# A nanobody against the UPF0215 protein DRO36_02285

The surface this nanobody covers is a helical stretch of the target and the strand residues beside it. Valines and leucines make much of it hydrophobic, with a serine among them and charged side chains around them. The target is the UPF0215 protein DRO36_02285 from a Candidatus Bathyarchaeota archaeon, and the sequence used may be one domain of it.

Target sequence: MWCCFCSSSRKIWVENLSFFRLHGVKREIRVVGIDDGNFFLRGVGKVNLVGVVFRGGEWVDGVLRTKIDVDGFDATKKIVKMVRESNHYGQIRVLMLTKICFGRSNIVDVEKVFRGVKRPVIVFMRKPLNMGRLKLRVKDTKNETEKLRVLENLKKEFLRIGKDFWMLLFGVERFDAEKILEITLKNTLPEPLRVARLVALSLNRLKT

Starting nanobody: EVQLVESGGGLVQAGGSLRLSCVASGITSSLENMAWYRQPPGNERDWVATIIDDIKVYADSVKGRFTVSRDNAKNTLYLQMNSLEPEDTATYYCWDIDNDIWGQGTLVTVSS

Computed backbone of the complex, before any changes:
Amino acid sequence: MWCCFCSSSRKIWVENLSFFRLHGVKREIRVVGIDDGNFFLRGVGKVNLVGVVFRGGEWVDGVLRTKIDVDGFDATKKIVKMVRESNHYGQIRVLMLTKICFGRSNIVDVEKVFRGVKRPVIVFMRKPLNMGRLKLRVKDTKNETEKLRVLENLKKEFLRIGKDFWMLLFGVERFDAEKILEITLKNTLPEPLRVARLVALSLNRLKT
Amino acid sequence: EVQLVESGGGLVQAGGSLRLSCVASGITSSLENMAWYRQPPGNERDWVATIIDDIKVYADSVKGRFTVSRDNAKNTLYLQMNSLEPEDTATYYCWDIDNDIWGQGTLVTVSS
């Protein structure tokens, strides 16, 4: 069937394709929610970025942490590293984010996250991204040109879900993303994102 | 008005144990989303442990030695501290994340 060692093509090739696309959704699906806790905009240095691995919407399997530079441009690589190096990587099926801007102006290239982690990514939002505000946010910050390029290259359509939610989807179809939302949403946020936000807030409250 | 009052601090020898309590008084606290911080003498407050619903997260320096827990019937958050080291000497604060309310702190001194 599948072999990671024996052939140059079959198992390795199919695994790469499978990790780029989600195929079916079970209630116990492993989802990691990633957030920085709505960091207060002051100071310099590093802030914690937290990933919380959920089994569906019910159980936490693990908590992942990394640090990113306030106003940096390292969040993309730090997310990829944190997830791929975790003990949960093999079981994680989907990443969830609430935004693409962390640590005040640390812009995430979500396409690079998707390709680097080799797992679908859902950006779950209450409002479509305001590209004008994001461009103002990165103005006069380190790596401004590179950050602007990421924003300009983002061509994905915002998908409206019900009246109050929007999603950007990478490697997952709308139908499956809606199922993941149904499994994980308790109130205004999917549980992996709600818990990640609160944990990150608890770690970042007094750090700048 | 919600108030948090920490207690259970004191002097203890290295290797010992201590259990801190954080009692919420007032009408609205659920203690669902809480954290413990500590402030060593002459230093800034530093994160110790977090409890979100039933999910517990610990700073690397205390993992395996400290346990956070909640007793909803008593409206009390606990921090069980085992295998205490002199570096654990600090004023310990509980924090209600939802309401952004801090207690006044309880001093823990670990002698060598």

Every structure here is computed, and so is every verdict on whether an edit strengthens, weakens or preserves binding; none is measured. Numbering runs sequentially along each chain and follows no antibody scheme. Edits are always to the binder, and each mutant is built on and compared with the template, the best design so far.

## CDR1, CDR2 and the hydrophobic patch

The first edit is asparagine 33 to aspartate, at a CDR1 residue that only grazes the target's Arg194 and Leu198. It leaves the nanobody a much weaker predicted binder. The mutant cannot be placed reliably on the target, so there are no contacts to explain the loss.

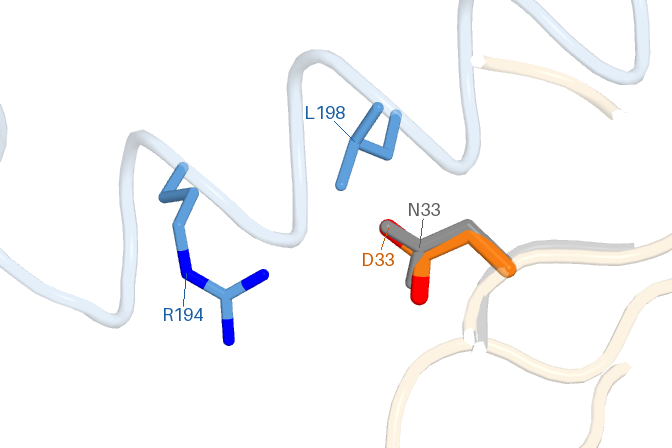
Asparagine 33 to aspartate, laid onto the template's pose near Arg194 and Leu198, with the old side chain gray, the new one orange and target residues blue. Throughout, dashed lines are the polar contacts of just the one model drawn; the text goes by what most predictions agree on, which may be fewer bonds.

The next mutant combines glutamate 32 to asparagine in CDR1 with aspartate 54 to asparagine in CDR2. Neither original residue has a steady contact with the target. With both edits in place, the nanobody is predicted to bind far better, and it becomes the template. The asparagines make no steady contact either, and the binder's Asp60 loses its salt bridge to the target's Arg65, so the contacts do not explain the gain. Removing two negative charges may help, but neither edit can be credited alone.

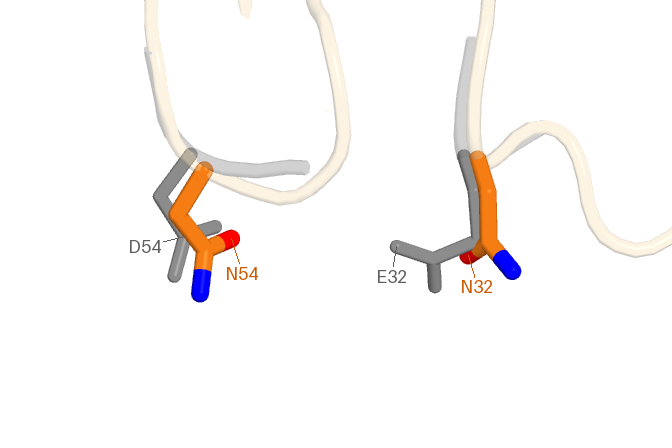
Glutamate 32 to asparagine and aspartate 54 to asparagine, with no target residue close enough to draw.

Valine 57 to isoleucine alters a CDR2 residue resting on the target's Val63 and Val199. In predicted binding it is an improvement, and it is carried forward. Isoleucine keeps both partners, while the binder's Trp95 trades the target's Ser202 for Leu201. The extra carbon probably fills the space between the valines more fully.

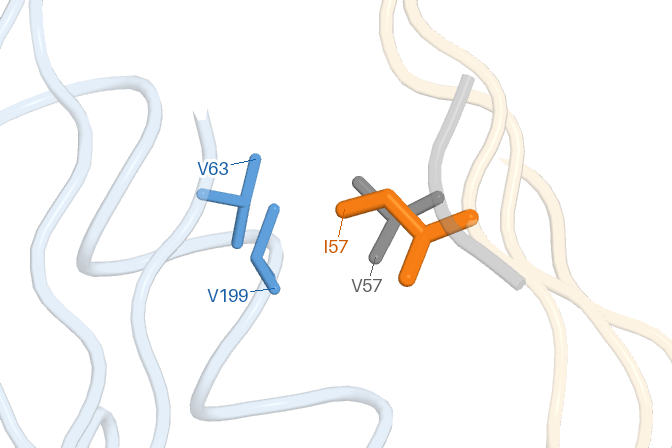
Valine 57 to isoleucine, with the target's Val63 and Val199.

Nearby, isoleucine 55 to leucine reshapes a side chain lying against the target's Val60 and Val195. According to the model, it probably enhances recognition, and it joins the template. Leucine keeps Val60, gives up Val195 and takes over Val63 from the binder's Ile57. Since the two isomers are equal in size, the benefit likely comes from a branching pattern better suited to the strand valines.

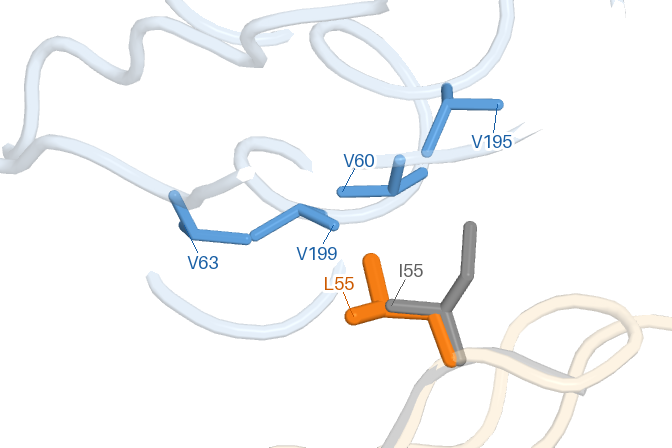
Isoleucine 55 to leucine, with the target's Val60, Val63, Val195 and Val199.

## The loops along the helix

In CDR3, aspartate 100 to glycine removes a side chain that forms a salt bridge with the target's Arg205. Computed affinity is about on par with the template, which is retained. Glycine has no steady target contact, suggesting that the bridge adds little, as is common for ion pairs that compete with water.

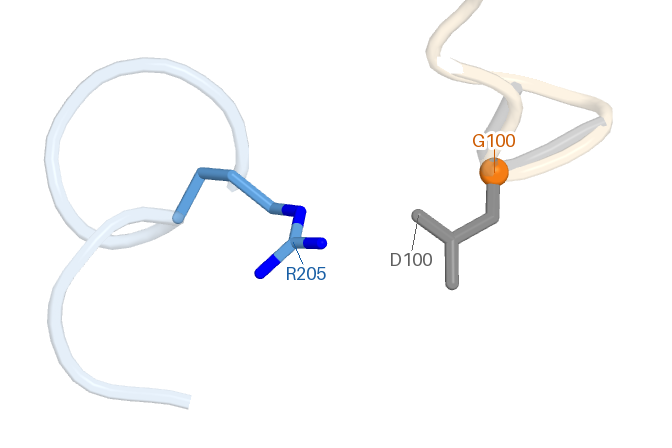
Aspartate 100 to glycine, with the target's Arg205.

Asparagine 33 to glycine is paired with isoleucine 52 to leucine. In the template, both binder residues lie against the target's Leu198, and Ile52 also meets Val195. The pair leaves a far weaker binder in the prediction. No dependable pose emerges, and this mutant cannot apportion the damage.

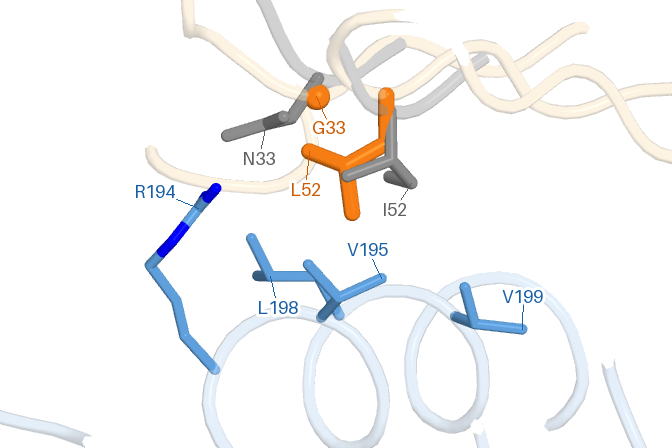
Asparagine 33 to glycine and isoleucine 52 to leucine, with the target's Arg194, Val195, Leu198 and Val199.

Isoleucine 52 to leucine is then made alone, at the same CDR2 contact with the target's Val195 and Leu198. With this edit, the nanobody is expected to bind much worse. Leucine retains Leu198 but exchanges Val195 for Val199. The substitution that helps at position 55 thus hurts here, probably because this site needs isoleucine's branch close to the backbone. It could account for the preceding loss without any contribution from glycine.

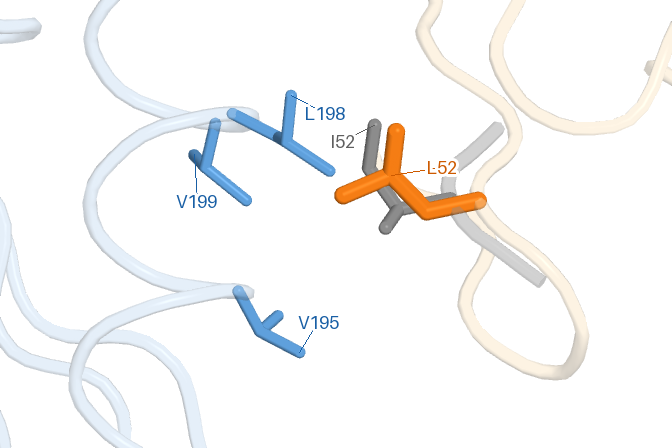
Isoleucine 52 to leucine, with the target's Val195, Leu198 and Val199.

Asparagine 33 to leucine puts a hydrophobic group where the amide touches the target's Leu198. The computed result is a large setback, without a trustworthy pose. A hydrophobic neighbour is apparently not reason enough to replace this polar residue.

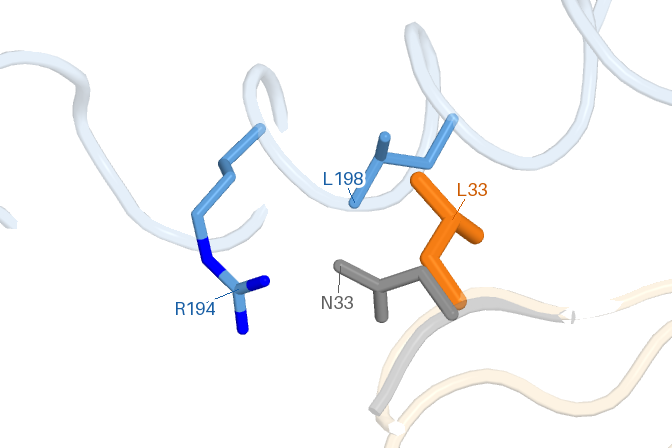
Asparagine 33 to leucine, laid onto the template's pose beside the target's Arg194 and Leu198.

Isoleucine 97 to tyrosine enlarges a CDR3 residue that sits against the target's Leu201. The model indicates that it probably impairs recognition severely. Yet tyrosine touches the target's Leu198, Leu201 and Ser202, and forms hydrogen bonds with Ser202 and the Leu198 backbone. These contacts do not explain the loss, though the ring may crowd the helix or bury its hydroxyl at a cost.

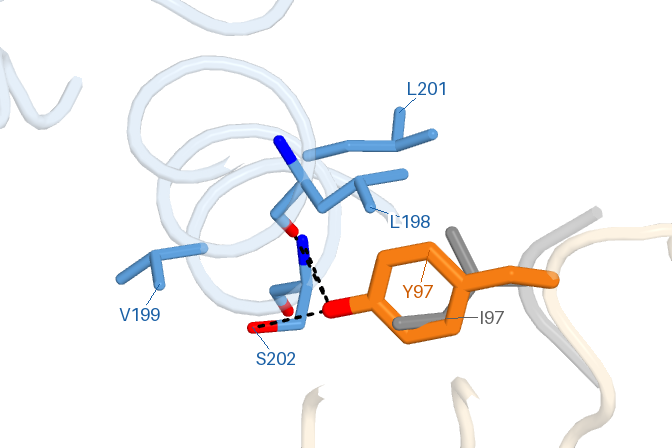
Isoleucine 97 to tyrosine, with the target's Leu198, Val199, Leu201 and Ser202.

Aspartate 53 to proline replaces a CDR2 residue that forms a salt bridge with the target's Arg194 while lying near the like charge of Glu191. Modelled affinity declines relative to the template. Proline makes no steady contact, and the binder's Ile52 and Leu55 lose the target's Val195 and Val60, respectively. The missing bridge and a constrained loop backbone may both contribute.

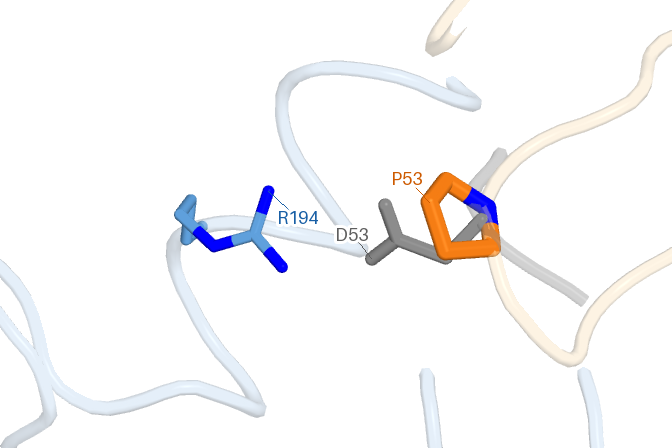
Aspartate 53 to proline, with the target's Arg194.

Asparagine 33 to methionine comes together with aspartate 53 to glutamate, lengthening the residues that face the target's Leu198 and Arg194. The two edits leave a much weaker predicted binder, with no reliable placement. Glutamate preserves the charge, but its effect cannot be separated from that of methionine.

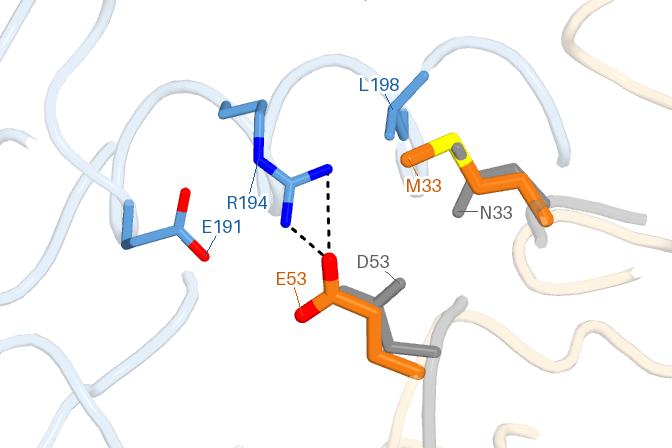
Asparagine 33 to methionine and aspartate 53 to glutamate, with the target's Glu191, Arg194 and Leu198.

Asparagine 33 to phenylalanine brings an aromatic ring to the contact with the target's Leu198. With it, the modelled nanobody plausibly binds far worse. The ring still touches Leu198, but other contacts rearrange: the binder's Ile52 moves from the target's Val195 to Val199, Trp47 gains the target's Arg65, and Ile57 regains the target's Val63. As aspartate and leucine also fare badly, position 33 may depend on asparagine's particular combination of small size and neutral polarity, perhaps to support neighbouring CDR2.

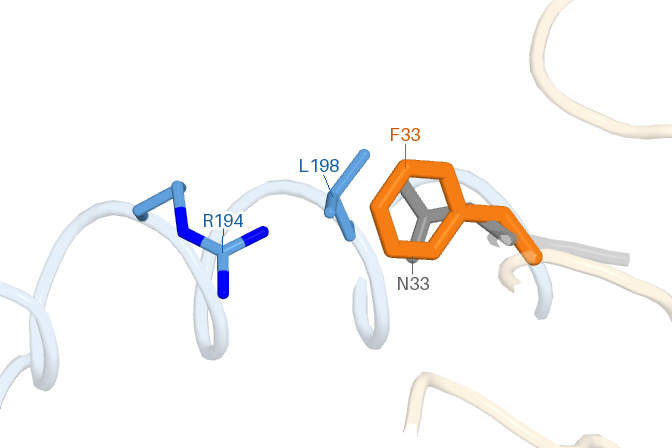
Asparagine 33 to phenylalanine, with the target's Arg194 and Leu198.

Isoleucine 52 to aspartate is combined with isoleucine 57 to valine. The former isoleucine covers the target's Val195 and Leu198, the latter its Val199. In prediction this is a major setback, and no credible pose is found. Reverting position 57 undoes an earlier gain, and a charge on the hydrophobic patch is probably costly, though their shares are unknown.

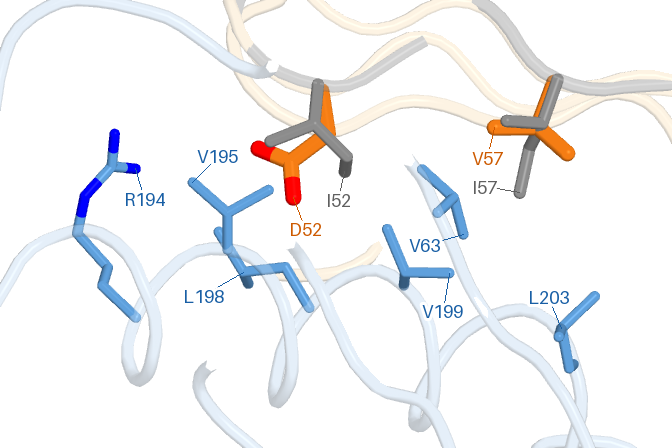
Isoleucine 52 to aspartate and isoleucine 57 to valine, laid onto the template's pose with the target's Val63, Arg194, Val195, Leu198, Val199 and Leu203.

## The face around the target's Ser202 and Arg205

Asparagine 33 to leucine returns alongside tryptophan 95 to glutamate. The asparagine touches the target's Leu198, and the CDR3 tryptophan lies against its Leu201 and Arg205. By the model's account, recognition is probably greatly impaired, and the pose is uncertain. Leucine is already damaging alone, so little can be concluded about glutamate.

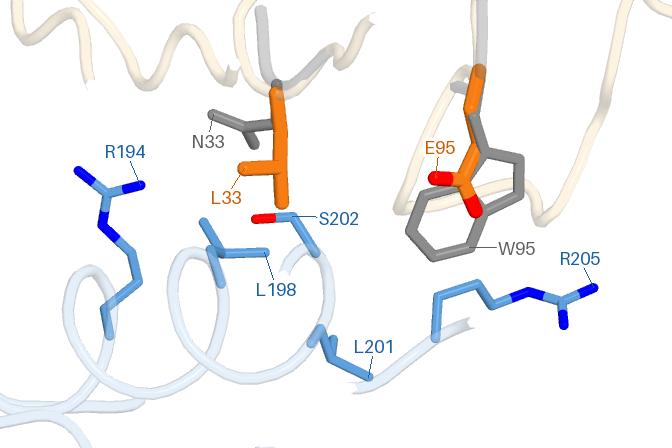
Asparagine 33 to leucine and tryptophan 95 to glutamate, laid onto the template's pose with the target's Arg194, Leu198, Leu201, Ser202 and Arg205.

Aspartate 53 to tyrosine and aspartate 100 to tryptophan replace the salt-bridge partners of the target's Arg194 and Arg205. Computed affinity falls far below the template's, with no well-defined complex. Since glycine is tolerated at position 100, the likelier causes are the loss of Asp53 or the bulk of either ring.

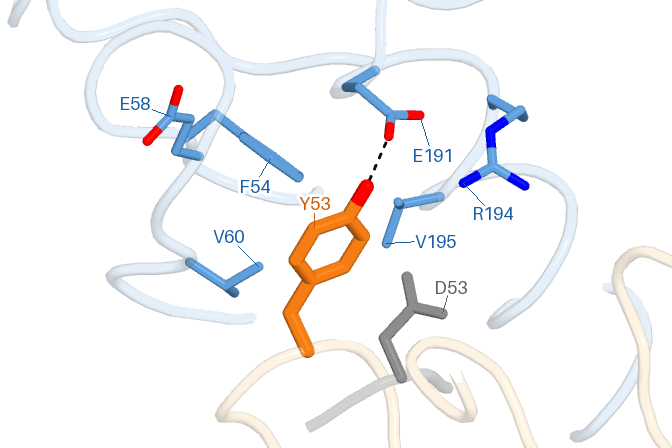
Aspartate 53 to tyrosine, with the target's Phe54, Glu58, Val60, Glu191, Arg194 and Val195.

Alanine 35 to glutamate, at a CDR1 residue just brushing the target's Ser202, accompanies aspartate 100 to asparagine, at the bridge to its Arg205. They leave the nanobody a far weaker binder in the model, without a convincing pose. The bridge appears dispensable, so suspicion falls on the long, charged glutamate, although it is not tested alone.

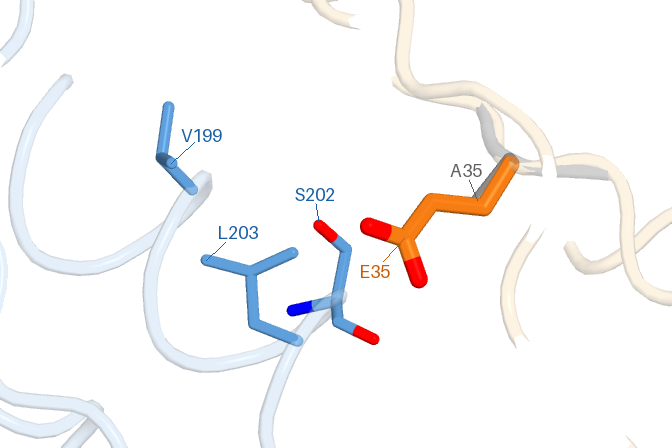
Alanine 35 to glutamate, laid onto the template's pose with the target's Val199, Ser202 and Leu203.

Threonine 50 to tyrosine changes a CDR2 residue that touches and hydrogen-bonds to the target's Ser202. With this edit, predicted binding is much worse. The ring contacts the target's Val199 and Ser202, but the pose shifts, and both this hydrogen bond and the one from the binder's Tyr37 to the Ser202 backbone disappear. New contacts, including a salt bridge from the binder's Asp46 to the target's Arg65, do not compensate. Tyrosine is probably too large for this close approach.

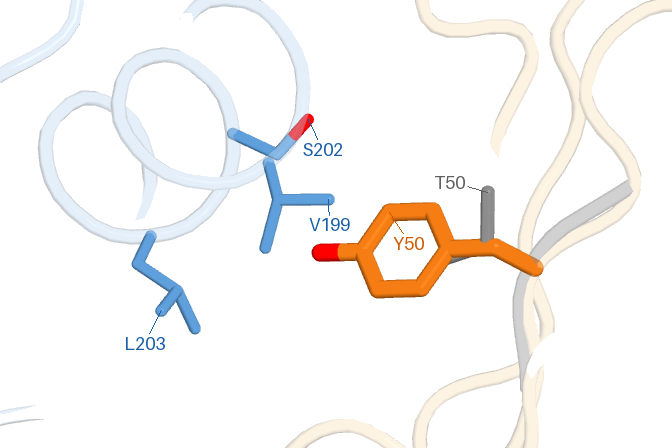
Threonine 50 to tyrosine, with the template laid onto the new pose beside the target's Val199, Ser202 and Leu203.

Leucine 55 to tyrosine is joined by tryptophan 95 to glutamine. The leucine rests on the target's Val60 and Val63, the tryptophan on its Leu201 and Arg205. The modelled outcome is a large setback. The nanobody adopts a different pose, with tyrosine against the target's Arg194 and Leu198 and glutamine merely skimming its Asn38. Disturbing two separate hydrophobic contacts may unseat it, but neither edit is isolated.

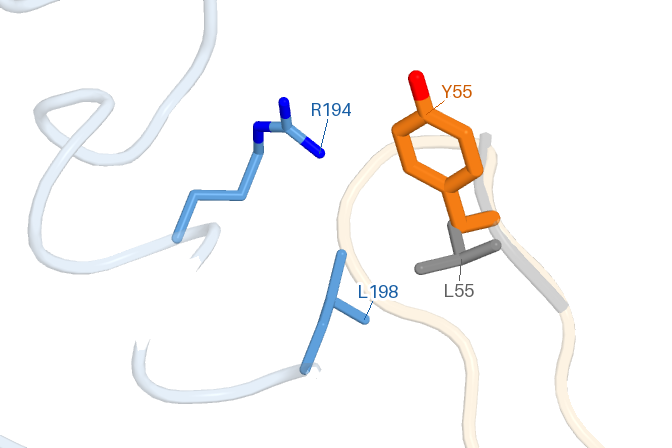
Leucine 55 to tyrosine, with the template laid onto the new pose beside the target's Arg194 and Leu198.

## What the target wants from a binder

The best design carries four edits: glutamate 32 to asparagine, aspartate 54 to asparagine, isoleucine 55 to leucine and valine 57 to isoleucine. It is predicted to bind far better than the starting nanobody, through a confidently modelled interface.

Final nanobody: EVQLVESGGGLVQAGGSLRLSCVASGITSSLNNMAWYRQPPGNERDWVATIIDNLKIYADSVKGRFTVSRDNAKNTLYLQMNSLEPEDTATYYCWDIDNDIWGQGTLVTVSS

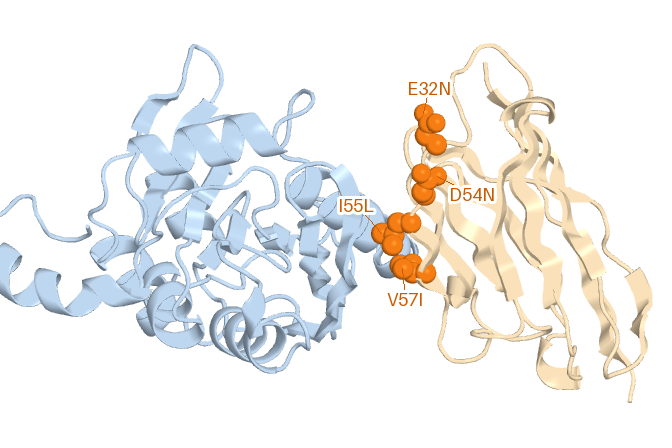
The whole final complex, with the target pale blue, the binder pale orange and the side chains that differ from the start as orange spheres.

The predictions favor closely fitted aliphatic side chains in CDR2: Ile52 on the target's Val195 and Leu198, Leu55 on its Val60 and Val63, and Ile57 on its Val199. Shape matters enough that leucine and isoleucine are not interchangeable. Along the helix, they favor keeping the binder's Asn33 beside Leu198, Thr50 bonded to Ser202, Asp53 paired with Arg194 and Ile97 against Leu201. The binder's Trp95 covers the target's Leu201 and Arg205, but is only ever edited in combination. Framework residues Tyr37, Arg45, Trp47 and Trp102, never edited, cover the target's Ser202, Leu203, Arg205 and Leu206.

Away from direct contact, the predictions prefer asparagines at binder positions 32 and 54, taken as a pair, while the salt bridge from Asp100 appears optional. They argue against aromatic rings at binder positions 33, 50 and 97, against proline at 53 and, more tentatively, against new acidic residues facing the helix. On this surface, a side chain that fits is favored over a larger one that touches more.